Side-chain edits in a minibinder for a YrhA family protein

How can a small protein hold a surface that mixes charged side chains, glycine-containing loops and greasy methionines? Charges need partners, backbone groups need hydrogen bonds, and nonpolar surfaces need close cover. Here the surface belongs to a YrhA family protein from Alphaproteobacteria, possibly one domain of it, and the binder has 91 residues. All structures and outcomes below are computed, and none is measured.

Target sequence: MKELLGKIADEQAAAAEFIQGPAAPQDIEALATALKIQMSATLPDDMRAYLSLSNGTDFNGLVLYGAFQSTDKPGPGGFWQGLIAANSEWREAGDHDTYVILGETGMDLLTVGLRGQSATSRDRMSGDQIESFPSVAAMLESYLLQHIHA

Starting binder: MKIIARLKFKGFDGDVEVYEENGKIYIPFDVDEDASEEEIREEMRKIYKENLKRIFELERKYGYRASGLYEIDEDGQAYIVLKKDEFFRRR

Co-folded model of the target and the binder:
């Protein structure tokens, strides 16, 4: 995880793109609380670990959500919206209330069950399962690797 | 309909002609004549993933995003559709 995010940050720096720093610990705890209250969902430990390294990612067609809005700057490396707001928008647009969306690509949603189980990538339009992962960390690393090597 | 780019994509012979019309960008891809919706989506996903860099360059240049949409024209040609991002994450 940390090595892959480091490679992304190096490439973003070389391209003069915005680089997300870690989420503040209090924002990660506030996110966990908001997820429980607003979505009846648990913030997975692997997602906490990711947020402790990067408060969202917007790189080469991959978006991973931050704890809350991390910047008001659109464009490459800029991140505008956090995980709760993104899920609210997805749930308004479609039937996405049985999982938490952690990120997206142009074709896929990166999801986890409401209790933090069943890391699953899904078709962005239908929500149909494409691939199951052994953990949220494995799913995030797979997509980071795919988009680094694009 | 206006050709806005000719790009080399993995899995294609020759250049791929990319079109813009009515706020959408169309990237052609081939599907079998009898392909099901599921097979069309699978091929679209494959082309997208194999050509992420080129597709992302188009998205950045025009301010559009792939959104999982495809369209098929009256001649049966399939297209990956990019359109303005409907989610506010990039505004």
């Amino acid at each position: 995880m940390k090595e892959l995010l480091g490679k992304i940050a190096d490439e973003q720096a070389a391209a003069a793109e915005f680089i997300q720093g870690p989420a503040a610990p209090q924002d990660i705890e506030a996110l966990a609380t908001a997820l429980k209250i607003q979505m009846s969902a648990t913030l997975p430990d692997d997602m906490r670990a990711y947020l402790s390294l990067s408060n969202g990612t917007d790189f080469n067609g991959l978006v991973l959500y931050g704890a809350f809005q991390s910047t008001d700057k659109p464009g490459p490396g800029g991140f505008w919206q956090g995980l709760i707001a993104a899920n609210s928008e997805w749930r308004e647009a479609g039937d996405h209330d049985t999982y938490v969306i952690l990120g997206e690509t142009g074709m896929d949603l990166l999801t986890v069950g409401l209790r933090g189980q069943s890391a699953t990538s899904r078709d962005r339009m239908s929500g149909d399962q494409i691939e199951s992962f052994p953990s949220v960390a494995a799913m995030l690393e797979s997509y980071l690797l795919q988009h680094i090597h694009a | 309909m206006k050709i806005i780019a000719r790009l080399k994509f993995k899995g294609f012979d020759g250049d791929v002609e990319v079109y813009e019309e009515n706020g959408k960008i169309y990237i052609p891809f081939d599907v079998d004549e009898d392909a099901s919706e599921e097979e069309i989506r699978e091929e679209m996903r494959k082309i997208y993933k194999e050509n992420l860099k080129r597709i992302f360059e188009l998205e950045r240049k025009y301010g559009y995003r792939a959104s999982g949409l495809y369209e098929i024209d009256e001649d049966g040609q399939a297209y990956i559709v990019l359109k303005k991002d409907e989610f506010f994450r990039r505004r």

Each variant edits the binder and is compared with the reference, meaning the best design so far.

1. Problem: What follows from M to V at position 44, in the binder's first helix? Solution: The modelled interaction gets weaker, so M44 stays. Both side chains rest against target M107, but the short, branched valine may cover it less well and generally suits a helix less. Elsewhere, binder R65 loses its salt bridge to target D58 and nears the like-charged target R124.

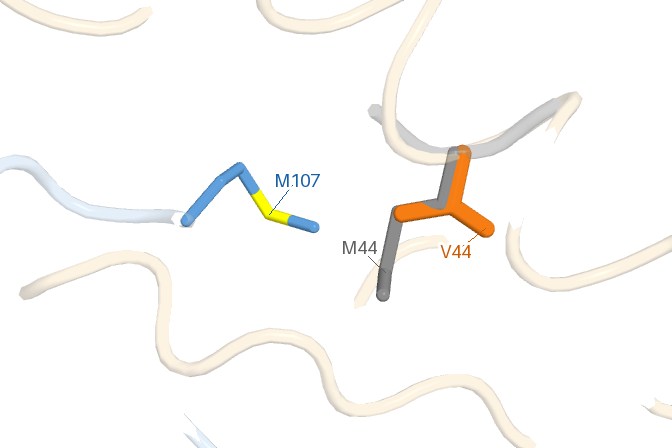
M to V at position 44 beside target M107, with the old side chain gray, the new one orange and target residues blue. The close-ups each come from a single predicted structure, whose polar contacts are dashed; the text follows the consensus of the predictions, so the two can differ.

2. Problem: How does R to Y at position 41, in the same helix, fare? Solution: It is inferior by the score and is dropped. Arginine forms a salt bridge with target D123, whereas tyrosine lies against that aspartate and hydrogen-bonds to it. A neutral donor is probably a poorer partner for the carboxylate than a positive charge.

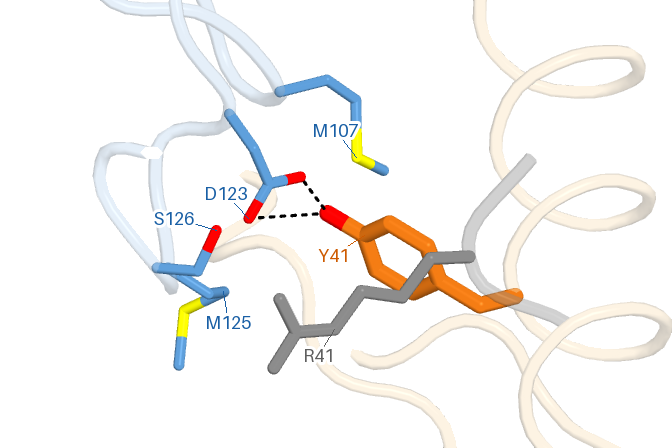
R to Y at position 41, with target M107, D123, M125 and S126.

3. Problem: What comes of two loop edits together, G to I at position 68 and R to E at position 90? Solution: The modelled interaction gets much weaker, and both are discarded. I68 keeps glycine's backbone hydrogen bond to target G106 and adds contact with G106 and M107, while binder A66 loses touch with G106. Position 90 only grazes target W80 either way. Crowding where the backbones meet is plausible, but neither edit is tested alone.

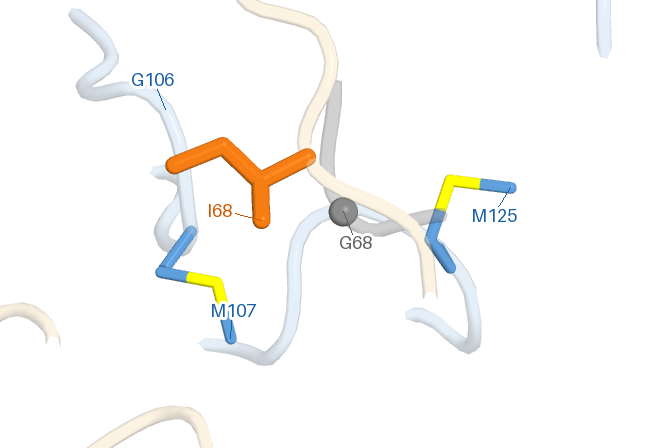
G to I at position 68, with target G106, M107 and M125.

4. Problem: What is the effect of L to I at position 52, in the first helix? Solution: The variant is superior by the score and becomes the reference. Isoleucine keeps leucine's contacts with target H147 and A150 and also reaches N60. Binder Y48 gains contact with target T105, and binder R65 switches its salt bridge from target D58 to E104. Since the two side chains are isomers, the benefit presumably comes from shape.

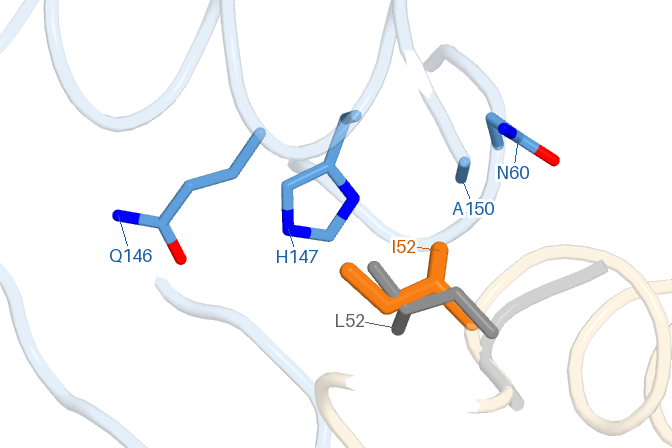
L to I at position 52, with target N60, Q146, H147 and A150.

5. Problem: Where does K to F at neighbouring position 53 lead? Solution: To a far weaker modelled interaction, so K53 remains. Lysine lies against target A150, while phenylalanine meets H147, I148 and H149. Meanwhile binder I52 loses target N60 and A150, and binder Y48 loses T105. The ring seems to gain its contacts by unseating its neighbours.

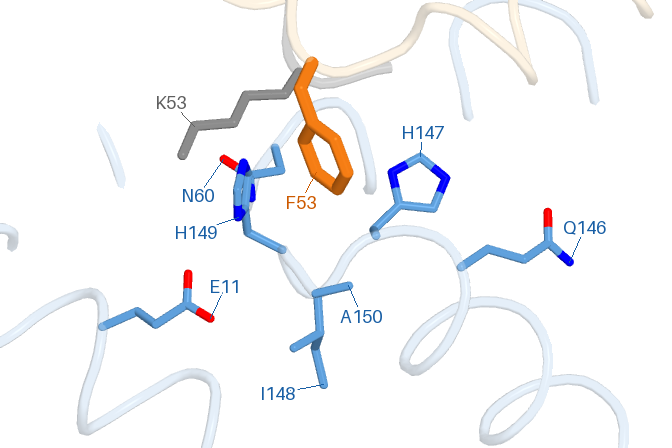
K to F at position 53, with target N60 and residues Q146 through A150.

6. Problem: What happens with I to L at position 52 plus R to N at position 65, in the fourth strand? Solution: By the score the pair is inferior, and neither is kept. Leucine gives up target N60. R65 bridges to target E104 and hydrogen-bonds to the backbone of G61 and T105, whereas the shorter, neutral asparagine holds no lasting contact. Variant 4 already shows that leucine costs something, so the share due to N65 is uncertain.

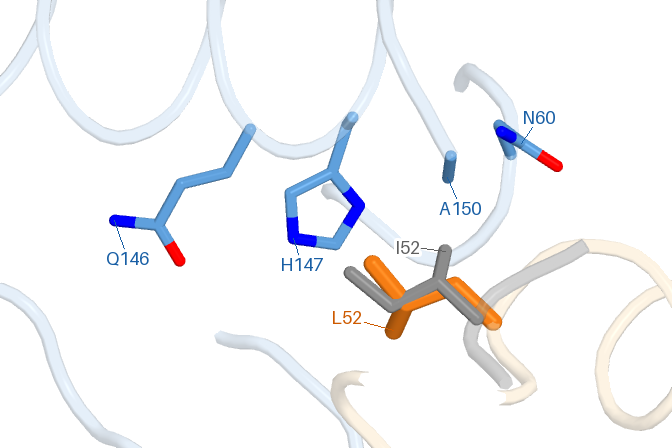
I to L at position 52, with target N60, Q146, H147 and A150.

7. Problem: How does I to M at position 52 compare? Solution: The modelled interaction weakens, and I52 stays. Of target N60, H147 and A150, methionine touches only the last, and binder Y48 slips off target T105. Being nonpolar is apparently not enough, as the flexible, unbranched chain does not reproduce isoleucine's fit.

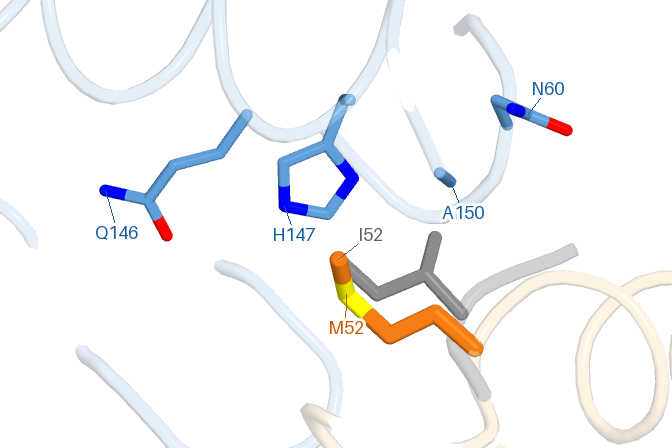
I to M at position 52, with target N60, Q146, H147 and A150.

8. Problem: What about I to Q at position 52? Solution: This variant is far inferior by the score and is set aside. Glutamine loses all of isoleucine's packing and merely brushes target Q146, and the binder shifts on the target. A polar amide likely gains little in a place that nonpolar carbon filled.

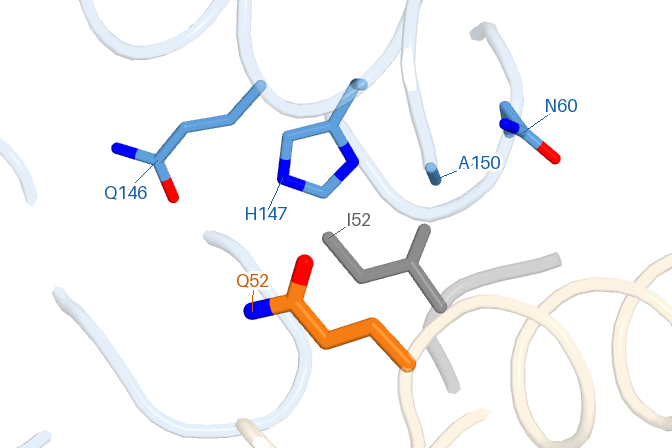
I to Q at position 52, with target N60, Q146, H147 and A150.

9. Problem: What results from F to L at position 56, one helical turn further on? Solution: A weaker modelled interaction, which leaves F56 in place. Phenylalanine covers target N60 and G61, while leucine touches N60 and H147. The binder moves, and its Y48 loses contact with target T105 and G106, hydrogen bond included. The flat ring may help set the helix's position by lying over the glycine.

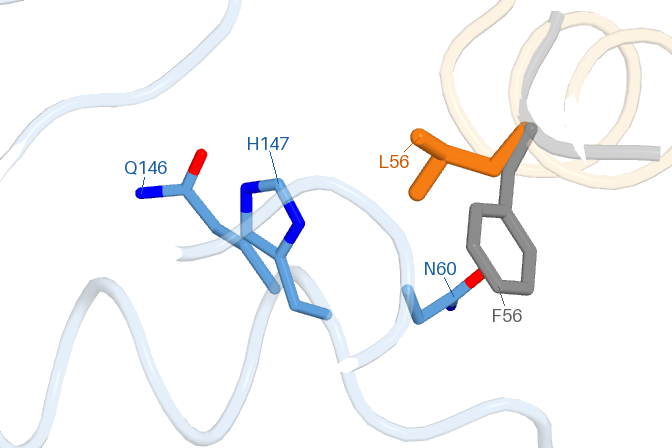
F to L at position 56, with the old binder laid onto the new pose and target N60, Q146 and H147 drawn.

10. Problem: How does the design respond to Y to L at position 48, in the first helix? Solution: It comes out inferior by the score, so Y48 is retained. Tyrosine spans target T105, G106 and M107 and hydrogen-bonds to the G106 backbone. Leucine keeps only M107. This loop appears to suit a ring with a polar tip, and leucine offers neither.

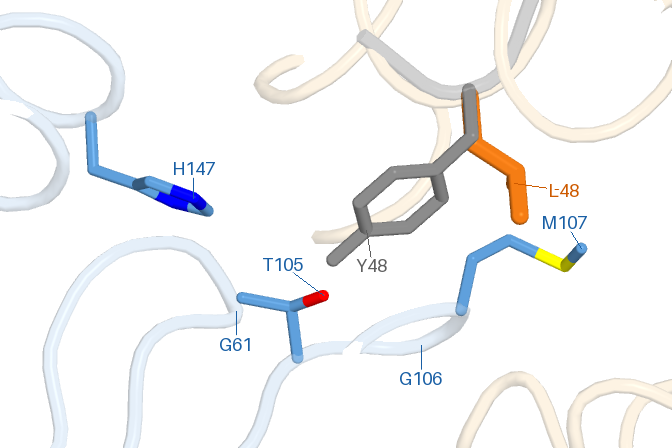
Y to L at position 48, with target G61, T105, G106, M107 and H147.

11. Problem: What does K to Y at adjacent position 49 do? Solution: The modelled interaction gets stronger, and this becomes the reference, carrying I52 and Y49. Lysine makes a salt bridge to target D108 and a hydrogen bond to Q146. Tyrosine hydrogen-bonds to T105 and D108 and nestles against both, as well as M107 and Q146. Broad packing with polar partners seems to outweigh the lost charge pair, even though binder R45 also gives up its bridge to target D123.

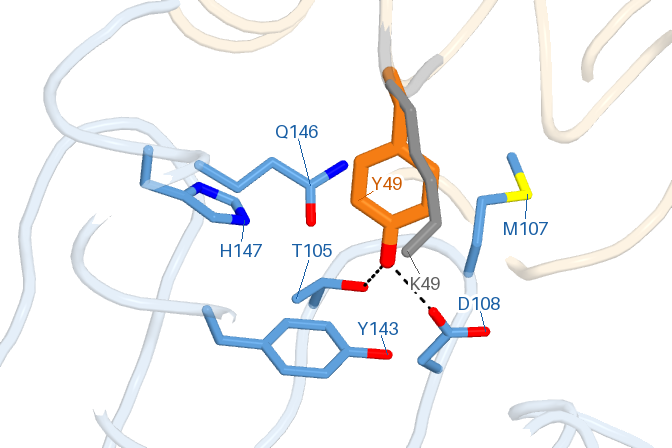
K to Y at position 49, with target T105, M107, D108, Y143, Q146 and H147.

12. Problem: What is the result of Y to A at position 49? Solution: The score rates it inferior, and Y49 stays. Alanine sustains none of tyrosine's contacts, the binder shifts, and its R65 lets go of target G61, E104 and T105. This suggests that tyrosine helps through what it adds, beyond simply removing lysine.

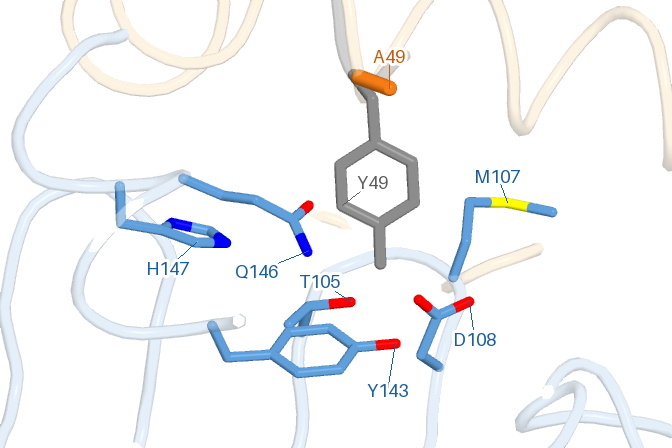
Y to A at position 49, with target T105, M107, D108, Y143, Q146 and H147.

13. Problem: What follows from L to A at position 69, in the fifth strand, with F to R at loop position 87? Solution: The modelled interaction strengthens, and both edits join the reference. Position 69 touches target M125 before and after. F87 rests on target A93, whereas R87 lies along F79 and Q81, hydrogen-bonds to Q81 and forms a salt bridge with E104, despite the like charge of nearby R124. Binder R65 adds a hydrogen bond to the target E104 backbone. Arginine's new partners are an attractive explanation, but the two edits cannot be credited separately.

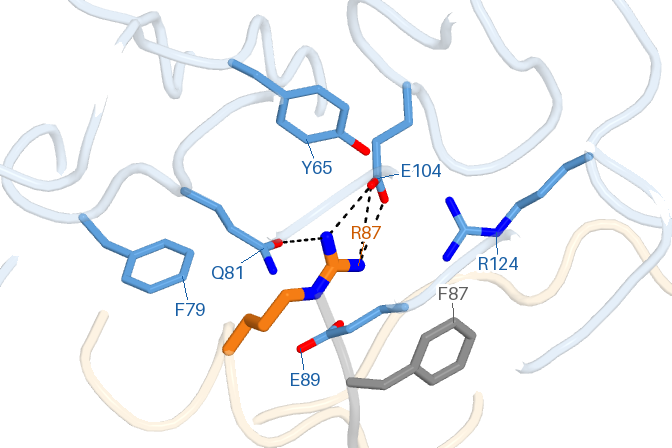
F to R at position 87, with the old binder laid onto the new pose and target Y65, F79, Q81, E89, E104 and R124 drawn.

14. Problem: How does R to Y at loop position 90 turn out? Solution: The modelled interaction is essentially unchanged, and the reference stands. Arginine skims target Q69, and tyrosine skims G75 and P76. With so little contact, side-chain chemistry here probably has little to act on.

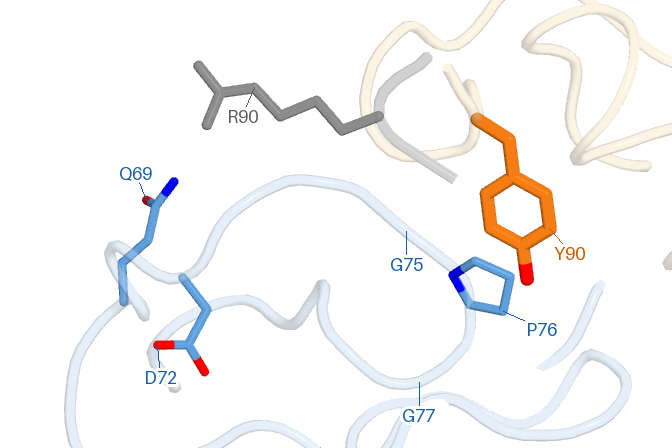
R to Y at position 90, with target Q69, D72, G75, P76 and G77.

15. Problem: What comes of I to W at position 52? Solution: The modelled interaction becomes much weaker, so I52 is kept. Tryptophan touches the same target residues, N60, H147 and A150, so the contacts do not explain the drop. Its large, rigid ring may fit the space poorly.

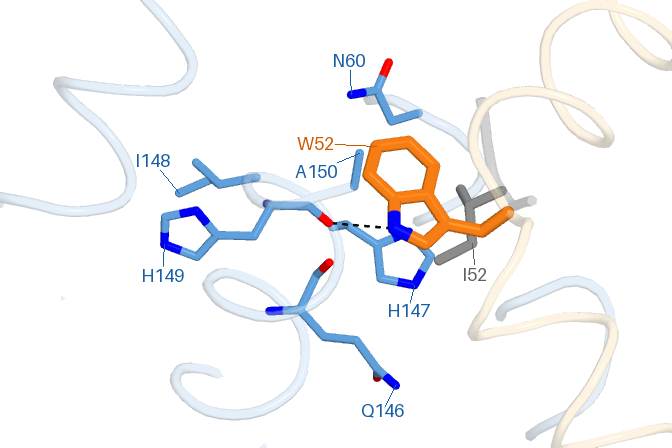
I to W at position 52, with target N60 and residues Q146 through A150.

16. Problem: What is the effect of E to K at position 38, in the first helix, with S to N at loop position 67? Solution: Together they are inferior by the score, and neither is adopted. Position 38 has no persistent target contact in either form, and position 67 stays at the fringe of target G106, R124 and M125. Binder D85 gains a salt bridge to target R124, but binder R65, A66 and R87 lose hydrogen bonds to target E104, R124 and Q81, respectively. Those indirect losses may matter, though it is unclear which edit causes them.

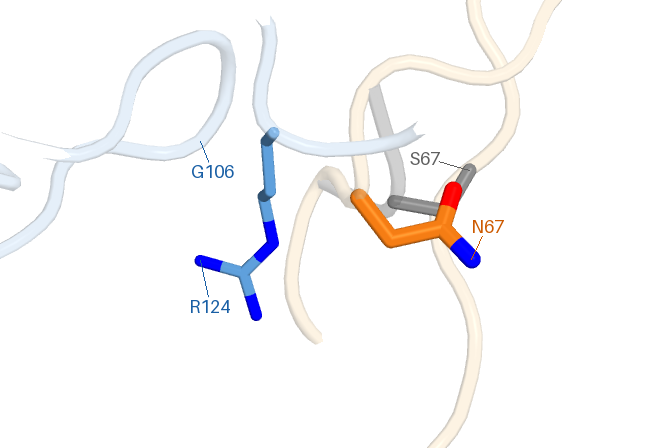
S to N at position 67, with target G106 and R124.

The best design is variant 13, which carries K to Y at position 49, L to I at position 52, L to A at position 69 and F to R at position 87. Its modelled interaction is far stronger than the starting binder's, and its interface is predicted with confidence.

Final binder: MKIIARLKFKGFDGDVEVYEENGKIYIPFDVDEDASEEEIREEMRKIYYENIKRIFELERKYGYRASGAYEIDEDGQAYIVLKKDERFRRR

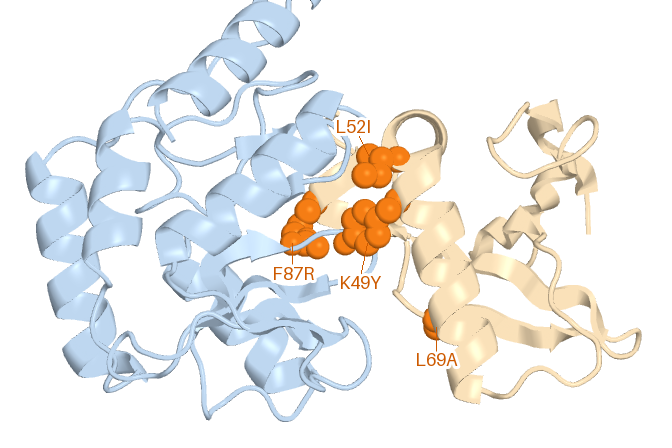
The whole final complex, with the target pale blue, the binder pale orange and side chains that differ from the start as orange spheres.

What does this target want? The predictions favor a binder helix that covers the target loop from T105 to D108, with methionine at position 44, arginine at 45 and tyrosines at 48 and 49 that both pack and hydrogen-bond. Further along, they favor isoleucine at 52 against target N60, H147 and A150, and phenylalanine at 56 over N60 and G61. Binder G68 pairs its backbone with target G106, and A69 touches M125. Binder arginines meet the surrounding acids, R60 at target E17 and R65 and R87 at E104, although their separate worth is untested. Arginine is also preferred to tyrosine at 41, though its salt bridge does not persist in the final model.

The predictions disfavor the smaller side chains tried at 44, 48, 49 and 56, a ring at 53, a polar, floppy or oversized residue at 52, and possibly bulk at 68. Above all, they favor new contacts that leave the neighbouring ones well seated.